# Substitutions in a minibinder against a HypC/HybG/HupF chaperone

The site posed a problem of mixed chemistry: aliphatic side chains that favor burial lay beside carboxylates and backbone groups that need water or polar partners. The target was a HypC/HybG/HupF family hydrogenase formation chaperone from Pseudonocardiaceae, and the binder was an 85-residue helical minibinder. All structures and binding effects described here were computed, not measured.

Target sequence: MCVTCSDEAVPVTVLALGDDGLARVDNGRGVEEVSVALVDAAVGDVVLVHAKEAIARLGPAGAPAPSPVDR

Starting binder: SPPRRLSRKELIEAEIIIQFLKIFRSELSPREKRREVERLVRDIKRQVPREELRELAQFFRERLHRMSRRMREFMRMVIRLLMAN

The two are predicted to dock like this:
């Protein structure tokens, strides 16, 4: 299923980087291949994807806010 | 926690990139795609300062080597039109 083929940009998480600017991403419903040629993405990053092309890097997924450990 | 939010500048750049990608992926002929890119570039030049246009063109230029051949050819045209006076 091509979740990132819609006319809206969709955030996805990078699972693996491949060759030629391609990456496998988690689109929330499964794994999809998208181009990351325009962004400096790493495994674990969330990227914003439109029409199978990443257009922005949103940073690591699930990075916690600093947590007061003494709480 | 959620990923960071895009800045205003990043949102504008993302919107511009989306518009170019819509033309690139369209079923238009190469000649029609060129006309649509020319129209879009004229609109961008009216709205975006020249220095930011140069930054955008340089951003694309630095990434050409990561693009497929077809995307690279299209983006070279975009860069040339962004930089033209």
């Amino acid at each position: 299923m091509c979740v990132t083929c819609s006319d809206e940009a969709v955030p996805v998480t990078v699972l693996a980087l491949g060759d030629d600017g391609l990456a496998r991403v988690d689109n929330g419903r499964g794994v999809e291949e998208v181009s990351v040629a325009l962004v400096d993405a790493a495994v674990g990053d969330v990227v914003l994807v439109h029409a199978k092309e990443a257009i922005a890097r949103l940073g690591p997924a699930g990075a916690p806010a600093p947590s007061p450990v003494d709480r | 926690s959620p990923p960071r939010r895009l800045s205003r500048k990043e949102l504008i750049e993302a919107e511009i990139i989306i518009q170019f990608l819509k033309i690139f992926r369209s079923e238009l002929s190469p000649r029609e795609k060129r006309r649509e890119v020319e129209r879009l570039v004229r609109d961008i030049k009216r709205q975006v300062p020249r220095e930011e246009l140069r930054e955008l063109a340089q951003f694309f230029r630095e990434r050409l080597h990561r693009m497929s051949r077809r995307m690279r050819e299209f983006m070279r045209m975009v860069i040339r039109l962004l930089m033209a006076n």

In the starting model, the binder's N-terminal loop lay along target Ala56 to Leu58, helix 1 covered target His50 to Ile55, and helix 3 met the target loop from Ala37 to Asp40. Each variant was built on the running best and compared with it. Substitutions always refer to the binder.

## Pro3Trp and Phe59Trp

With Pro3Trp and Phe59Trp, predicted affinity was gained. The pose shifted, and position 3 in the N-terminal loop moved from target Val46 and Leu58 to Pro11 and Leu48, a nonpolar patch suited to a broad indole. In helix 3, Phe59 had only grazed target Leu38, whereas Trp59 hydrogen-bonded to its backbone and rested against Asp40. Either could have helped, and both were carried forward.

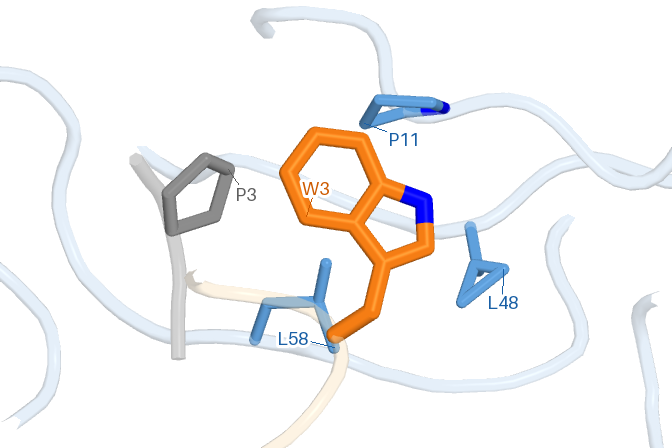
Pro3Trp near target Pro11, Leu48 and Leu58, with the old binder overlaid on the new pose (old side chain gray, new orange, target residues blue). Only one of the repeated predictions is pictured each time, with dashes for its possible hydrogen bonds; only those that persist from model to model count as bonds in the text.

## Leu6Lys, Glu15Ile and Phe60Leu

For the binder carrying Leu6Lys, Glu15Ile and Phe60Leu, predicted association was strongly disfavored, and no reliable pose emerged. Loop residue Leu6 had lain against target Ala56 and Leu58, Glu15 in helix 1 had brushed Met1, and Phe60 in helix 3 had contacted Leu38. A charge on the nonpolar strand surface was a plausible cause, though not an isolated one.

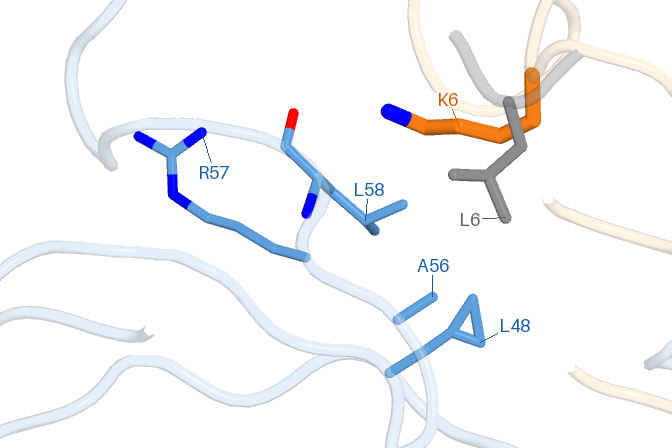
Leu6Lys overlaid on the earlier pose, near target Ala56, Arg57 and Leu58.

## Arg4Asp and Glu73Arg

Next came Arg4Asp and Glu73Arg, and the predicted call was enhanced binding. Neither loop residue Arg4 nor Glu73 in helix 4 had a persistent target contact in the running best, and afterward only Asp4 grazed target Ala65. The pose shifted, bringing binder Trp3 against target Ser6 and giving binder Arg5 a hydrogen bond to the Leu58 backbone. The benefit seemed indirect, and both substitutions were kept.

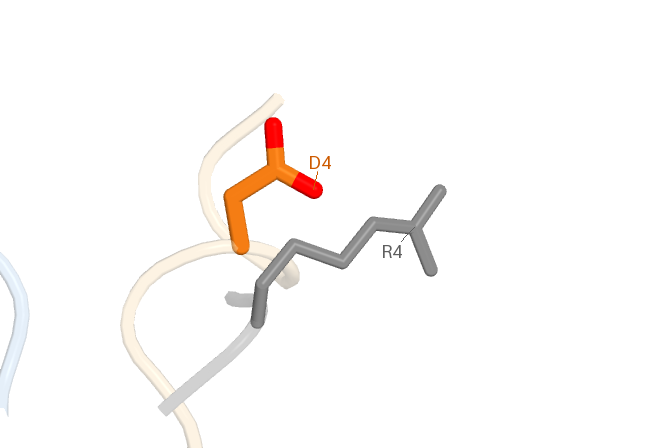
Arg4Asp, with no target residue close enough to be drawn.

## Ile18Met, Lys22Asn and Arg63Met

Introducing Ile18Met, Lys22Asn and Arg63Met gave a steep decline in predicted binding. In helix 1, Ile18 had contacted target Thr4, His50 and Ile55, and Lys22 had leaned on His50. Arg63 in helix 3 had formed a salt bridge with target Asp40, which methionine cannot do. The variant could not be placed dependably, leaving the individual costs unknown.

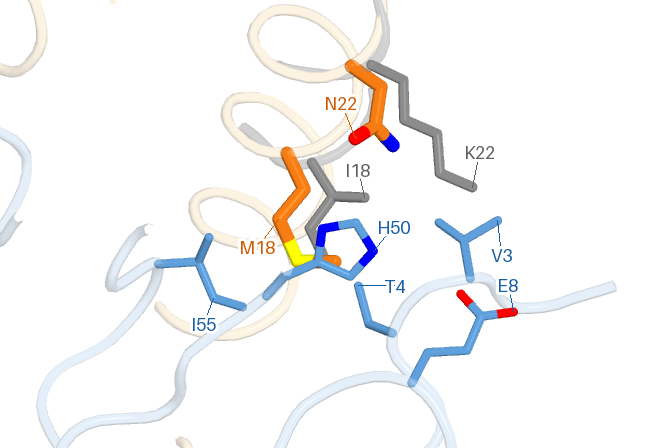
Ile18Met and Lys22Asn overlaid on the earlier pose, near target Thr4, Glu8, His50 and Ile55.

## Leu21Gln and Arg25Val

As a result of Leu21Gln and Arg25Val in helix 1, much predicted affinity was lost. Leu21 had packed against target Glu53, while Gln21 instead hydrogen-bonded to His50 and the backbones of His50 and Ala51. Val25 lost the arginine's packing and backbone hydrogen bond at Ala51. The new polar bonds apparently did not repay these losses, perhaps because an amide must shed water to form them.

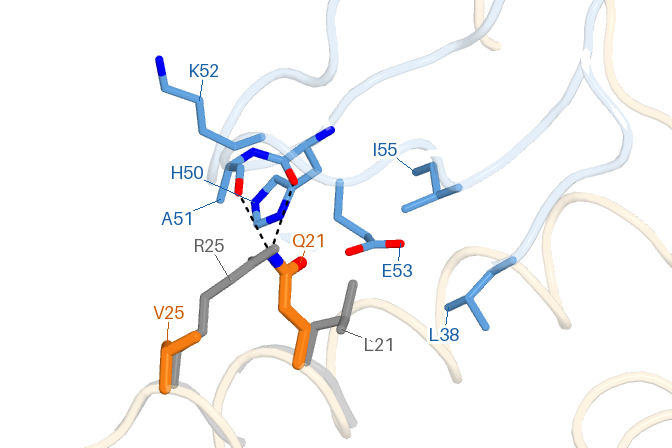
Leu21Gln and Arg25Val near target His50, Ala51 and Glu53.

## Ala14Thr and Trp59Met

With Ala14Thr and Trp59Met, modelled association was disfavored relative to the running best. Thr14 in helix 1 made fuller contact with target Ile55 than alanine had, but Met59 lost the tryptophan's light touch on Leu38 and Val39. Binder Arg63 gained contacts with Leu38, while Trp3 left Ile55. Losing the ring at 59 or crowding near Ile55 could each have contributed.

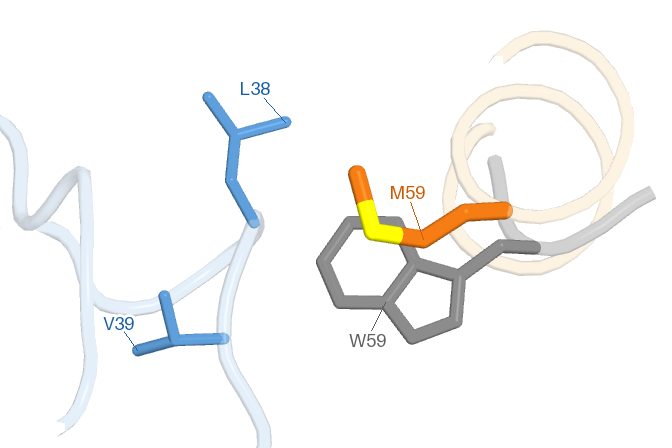
Trp59Met near target Leu38 and Val39.

## Trp3Leu and Arg5Gly

For Trp3Leu and Arg5Gly in the N-terminal loop, the prediction was sharply reduced binding. Trp3 had spanned target Ser6, Ala9, Leu48 and Ile55, a surface the smaller leucine only skimmed. Gly5 gave up the arginine's packing on Leu58 and its hydrogen bonds to the backbones of Leu58, Pro60 and Ala63. The pose shifted, as might be expected of a more flexible, less anchored loop.

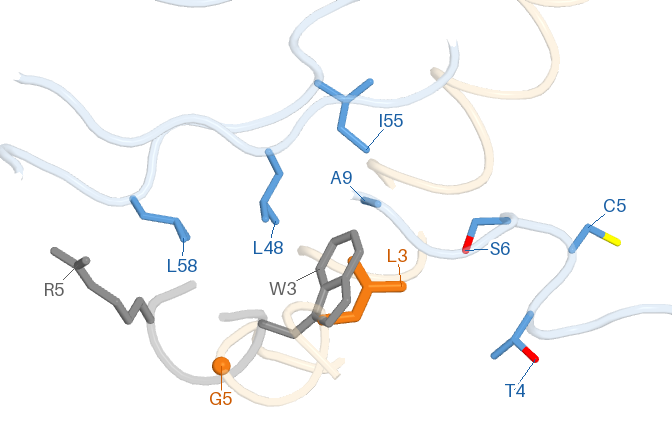
Trp3Leu and Arg5Gly near target Ser6, Ala9, Leu48, Ile55 and Leu58.

## Arg5Leu and Arg25Met

Introducing Arg5Leu and Arg25Met produced no real shift in predicted binding, and neither was kept. Both arginines' hydrogen bonds to the target backbone disappeared, yet Leu5 still packed against Leu58 and Met25 against Ala51. Binder Leu21 and Met71 gained contacts with target His50 and Glu53, respectively. Nonpolar contact appeared able to stand in for those bonds.

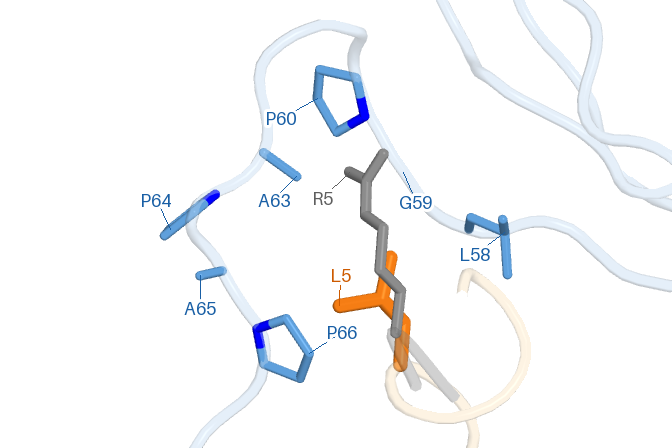
Arg5Leu near target Leu58, Pro60 and Ala63.

## Arg25Leu and Trp59Tyr

Following Arg25Leu and Trp59Tyr, computed affinity rose. Leu25 kept only a glancing contact with target Ala51, without the arginine's hydrogen bond. Tyr59 hydrogen-bonded to the Leu38 backbone, where tryptophan had by then been making only light contact, so its hydroxyl may have been better placed. Binder Leu21 replaced Lys22 against target His50, and Met71 reached Glu53. The pair entered the running best.

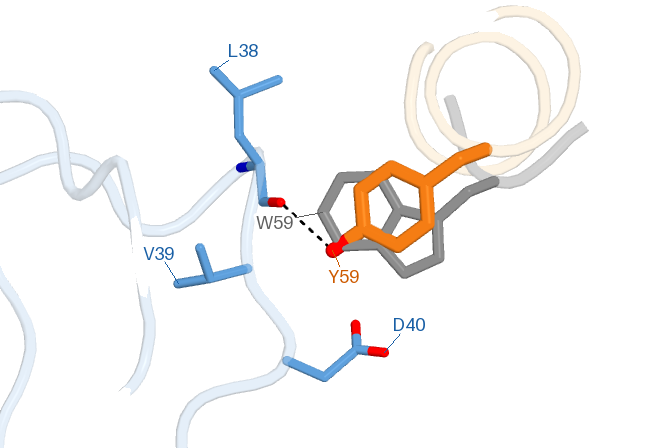
Trp59Tyr near target Leu38, Val39 and Asp40.

## Arg8Pro, Ile17Leu and Met75Phe

The binder carrying Arg8Pro, Ile17Leu and Met75Phe was predicted to associate far less favorably, with no credible pose. Of the original residues, only Ile17 in helix 1 had held a steady contact, with target Ile55. Altered branching could have spoiled that fit, but Pro8 in helix 1 or Phe75 in helix 4 might also have disturbed the binder's fold.

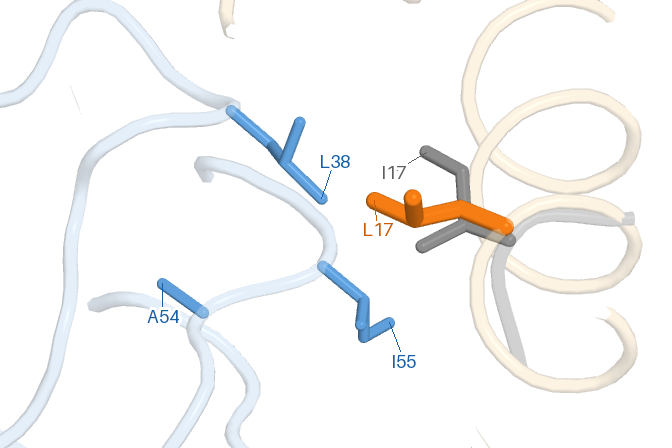
Ile17Leu overlaid on the earlier pose, near target Leu38, Ala54 and Ile55.

## Leu25Ala and Arg66Val

The predicted call for Leu25Ala and Arg66Val was greatly reduced binding. Ala25 no longer reached target Ala51. Arg66 in helix 3 had packed against Ala37, hydrogen-bonded to the Ala37 and Val39 backbones and paired with Asp40; Val66 made only a backbone-to-backbone hydrogen bond with Gly21. Binder Tyr59 and Lys22 also lost polar contacts, with target Leu38 and Glu8. Removing the cation was the likelier cause.

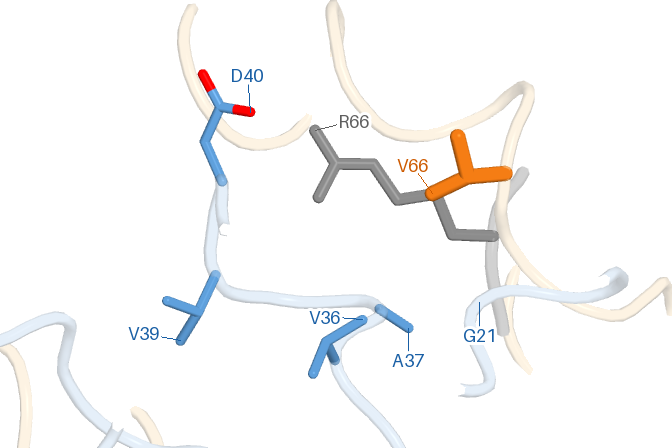
Arg66Val near target Gly21, Ala37, Val39 and Asp40.

## Glu15Trp and Arg63Ile

Introducing Glu15Trp and Arg63Ile brought a large decline in modelled binding. Trp15 lost the glutamate's faint contacts with target Met1 to Val3. The binder adopted a different pose, with Ile63 against target Glu8 and Val10 in place of the salt bridge to Asp40. That charge pair may have helped orient the binder.

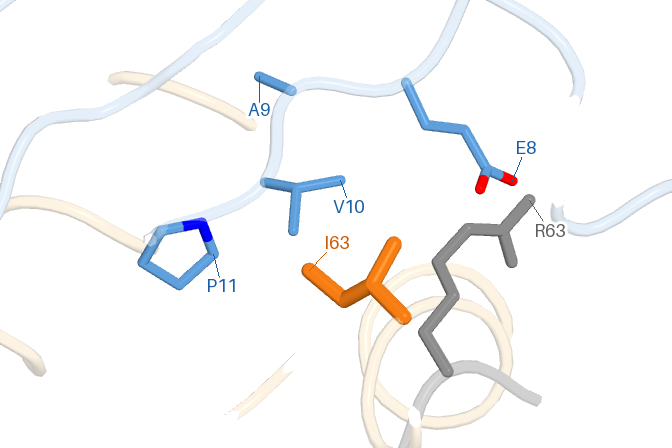
Arg63Ile near target Glu8, Ala9, Val10 and Pro11, with the old binder overlaid on the new pose.

## Pro2Phe, Ile18Tyr and Arg66Glu

With Pro2Phe, Ile18Tyr and Arg66Glu, predicted affinity fell heavily, and the pose was uncertain. Loop residue Pro2 had rested on target Pro11 and Leu48, and Ile18 on His50 and Ile55. Aromatic rings may have been too bulky there, and Glu66 would be expected to repel Asp40, the arginine's former partner.

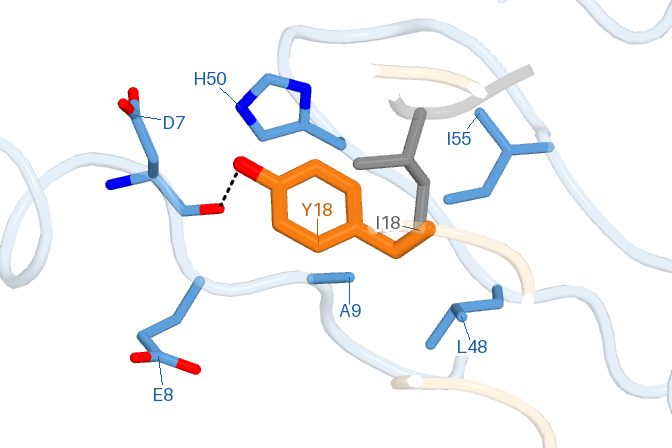
Ile18Tyr near target Leu48, His50 and Ile55.

## Pro2Thr and Phe60Ile

For Pro2Thr and Phe60Ile, computed association was strongly disfavored, again without a trustworthy pose. Threonine removed the rigid ring that had met target Pro11 and Leu48. Phe60 had only brushed Leu38, so any cost there may have come from the binder's own packing, or from β-branching within a helix.

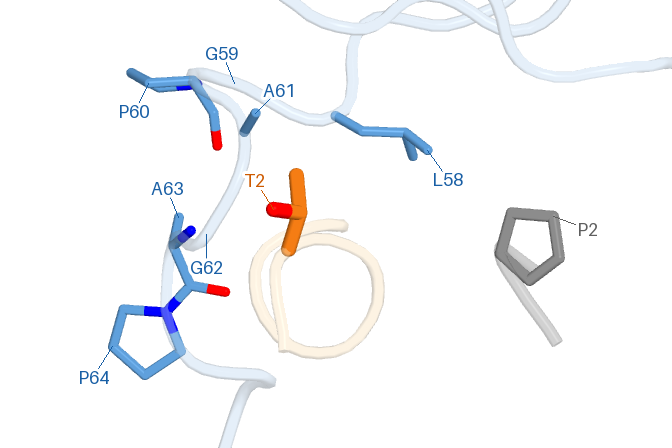
Pro2Thr overlaid on the earlier pose, near target Leu58 to Pro64.

## Glu15Leu and Arg66Lys

Glu15Leu and Arg66Lys were predicted to do essentially nothing to binding, and were not retained. Leu15 traded light contacts at the target's N-terminus for packing against Cys5. Lys66 preserved the Ala37 packing, Val39 backbone bond and Asp40 salt bridge, suggesting that either cation could serve. Binder Tyr59 and Arg63 settled against target Leu38.

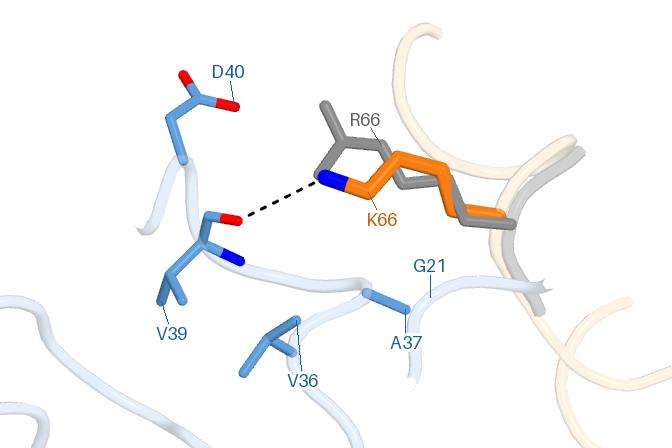
Arg66Lys near target Ala37, Val39 and Asp40.

## Arg8Pro, Glu13Arg and Arg66Lys

Introducing Arg8Pro, Glu13Arg and Arg66Lys improved predicted binding, and all were carried forward. Positions 8 and 13 in helix 1 had no lasting target contact before or after. Lys66 kept its hold on target Ala37, Val39 and Asp40, with a backbone hydrogen bond moving from Ala37 to Val36, and binder Tyr59 and Arg63 again met Leu38. Much of this had occurred in the previous variant, so contacts did not explain the gain. Proline near the helix start or added positive charge toward an acidic target might have helped.

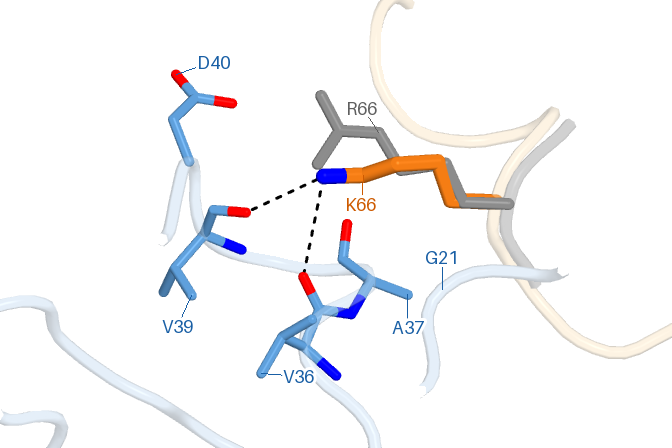
Arg66Lys near target Val36, Ala37, Val39 and Asp40.

## Arg5Tyr and Met75Phe

As a result of Arg5Tyr and Met75Phe, predicted affinity was lost. Tyr5 exchanged the hydrogen bond to the target Leu58 backbone for packing on Pro66, Ser67 and Pro68, in a probably mobile tail. Phe75 reached Leu38, which methionine had not. Binder Leu21 left His50 for Leu38, and Phe60 and Met71 gained packing too, but the added contact did not compensate.

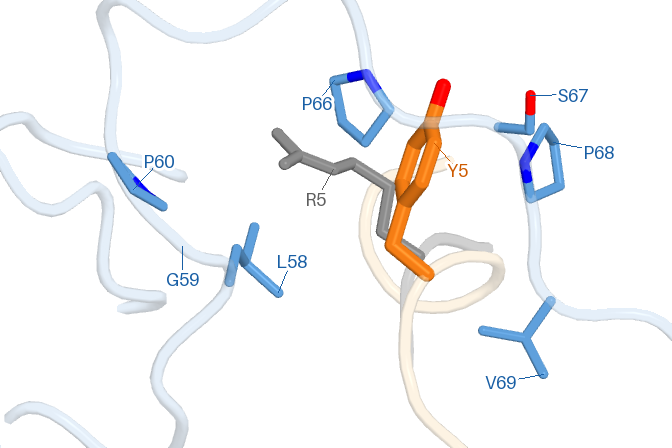
Arg5Tyr near target Leu58, Pro66, Ser67 and Pro68.

## Gln19His and Met67Asp

For the binder carrying Gln19His and Met67Asp, modelled association was less favorable than for the running best. His19 in helix 1 grazed target Cys5, where glutamine had made no steady contact. Asp67, in the loop after helix 3, touched Ala37 and Leu38 as lightly as methionine had. The contacts offered little explanation, though a carboxylate may have been unwelcome beside this nonpolar and acidic loop.

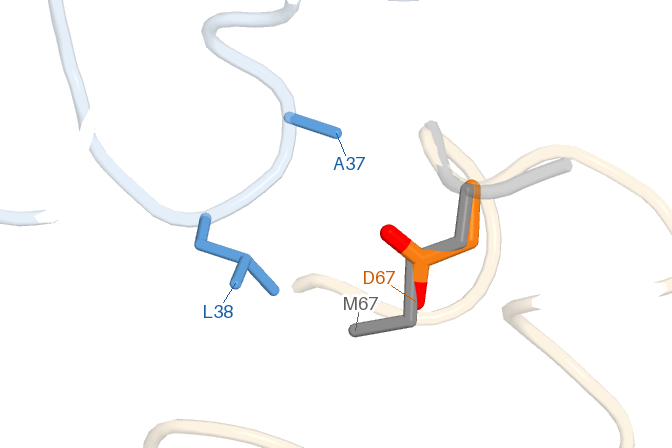
Met67Asp near target Ala37 and Leu38.

## What the target wanted from a binder

The overall best carried Pro3Trp, Arg4Asp, Arg8Pro, Glu13Arg, Arg25Leu, Phe59Tyr, Arg66Lys and Glu73Arg. It was predicted to bind far better than the starting design, with a confidently modelled interface.

Final binder: SPWDRLSPKELIRAEIIIQFLKIFLSELSPREKRREVERLVRDIKRQVPREELRELAQYFRERLHKMSRRMRRFMRMVIRLLMAN

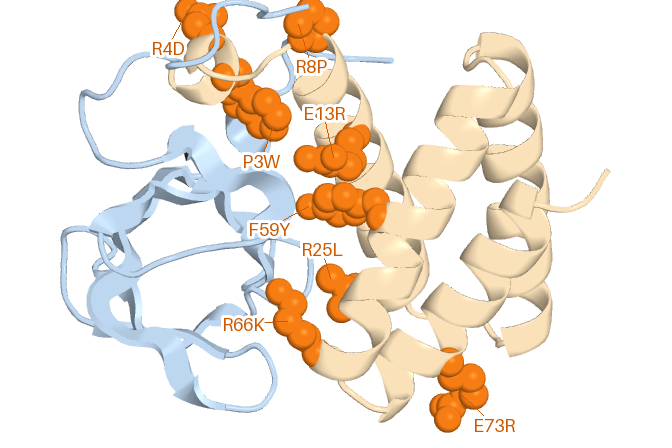
The final complex, with the target pale blue, the binder pale orange and side chains that differ from the start as orange spheres.

No substitution was tested alone, so these preferences remain inferences. In the binder's N-terminal loop, the predictions favored Pro2 and a large aromatic at 3 over the patch around target Leu48, an arginine or leucine at 5 engaging Leu58, and nonpolar Leu6. Along helix 1, they favored aliphatic Ile17, Ile18 and Leu21 against target His50, Glu53 and Ile55, with Lys22 pairing with Glu8. At 25, leucine or methionine could replace arginine. In helix 3, they favored Tyr59 bonding to the target Leu38 backbone, an intact Phe60, and cations at 63 and 66 facing Asp40.

The predictions disfavored variants that removed either cation, put polar groups at 6 or 21, shrank the side chains at 3 and 5, or left only valine or alanine at 25. They also argued against accepting new contacts at the expense of these anchors.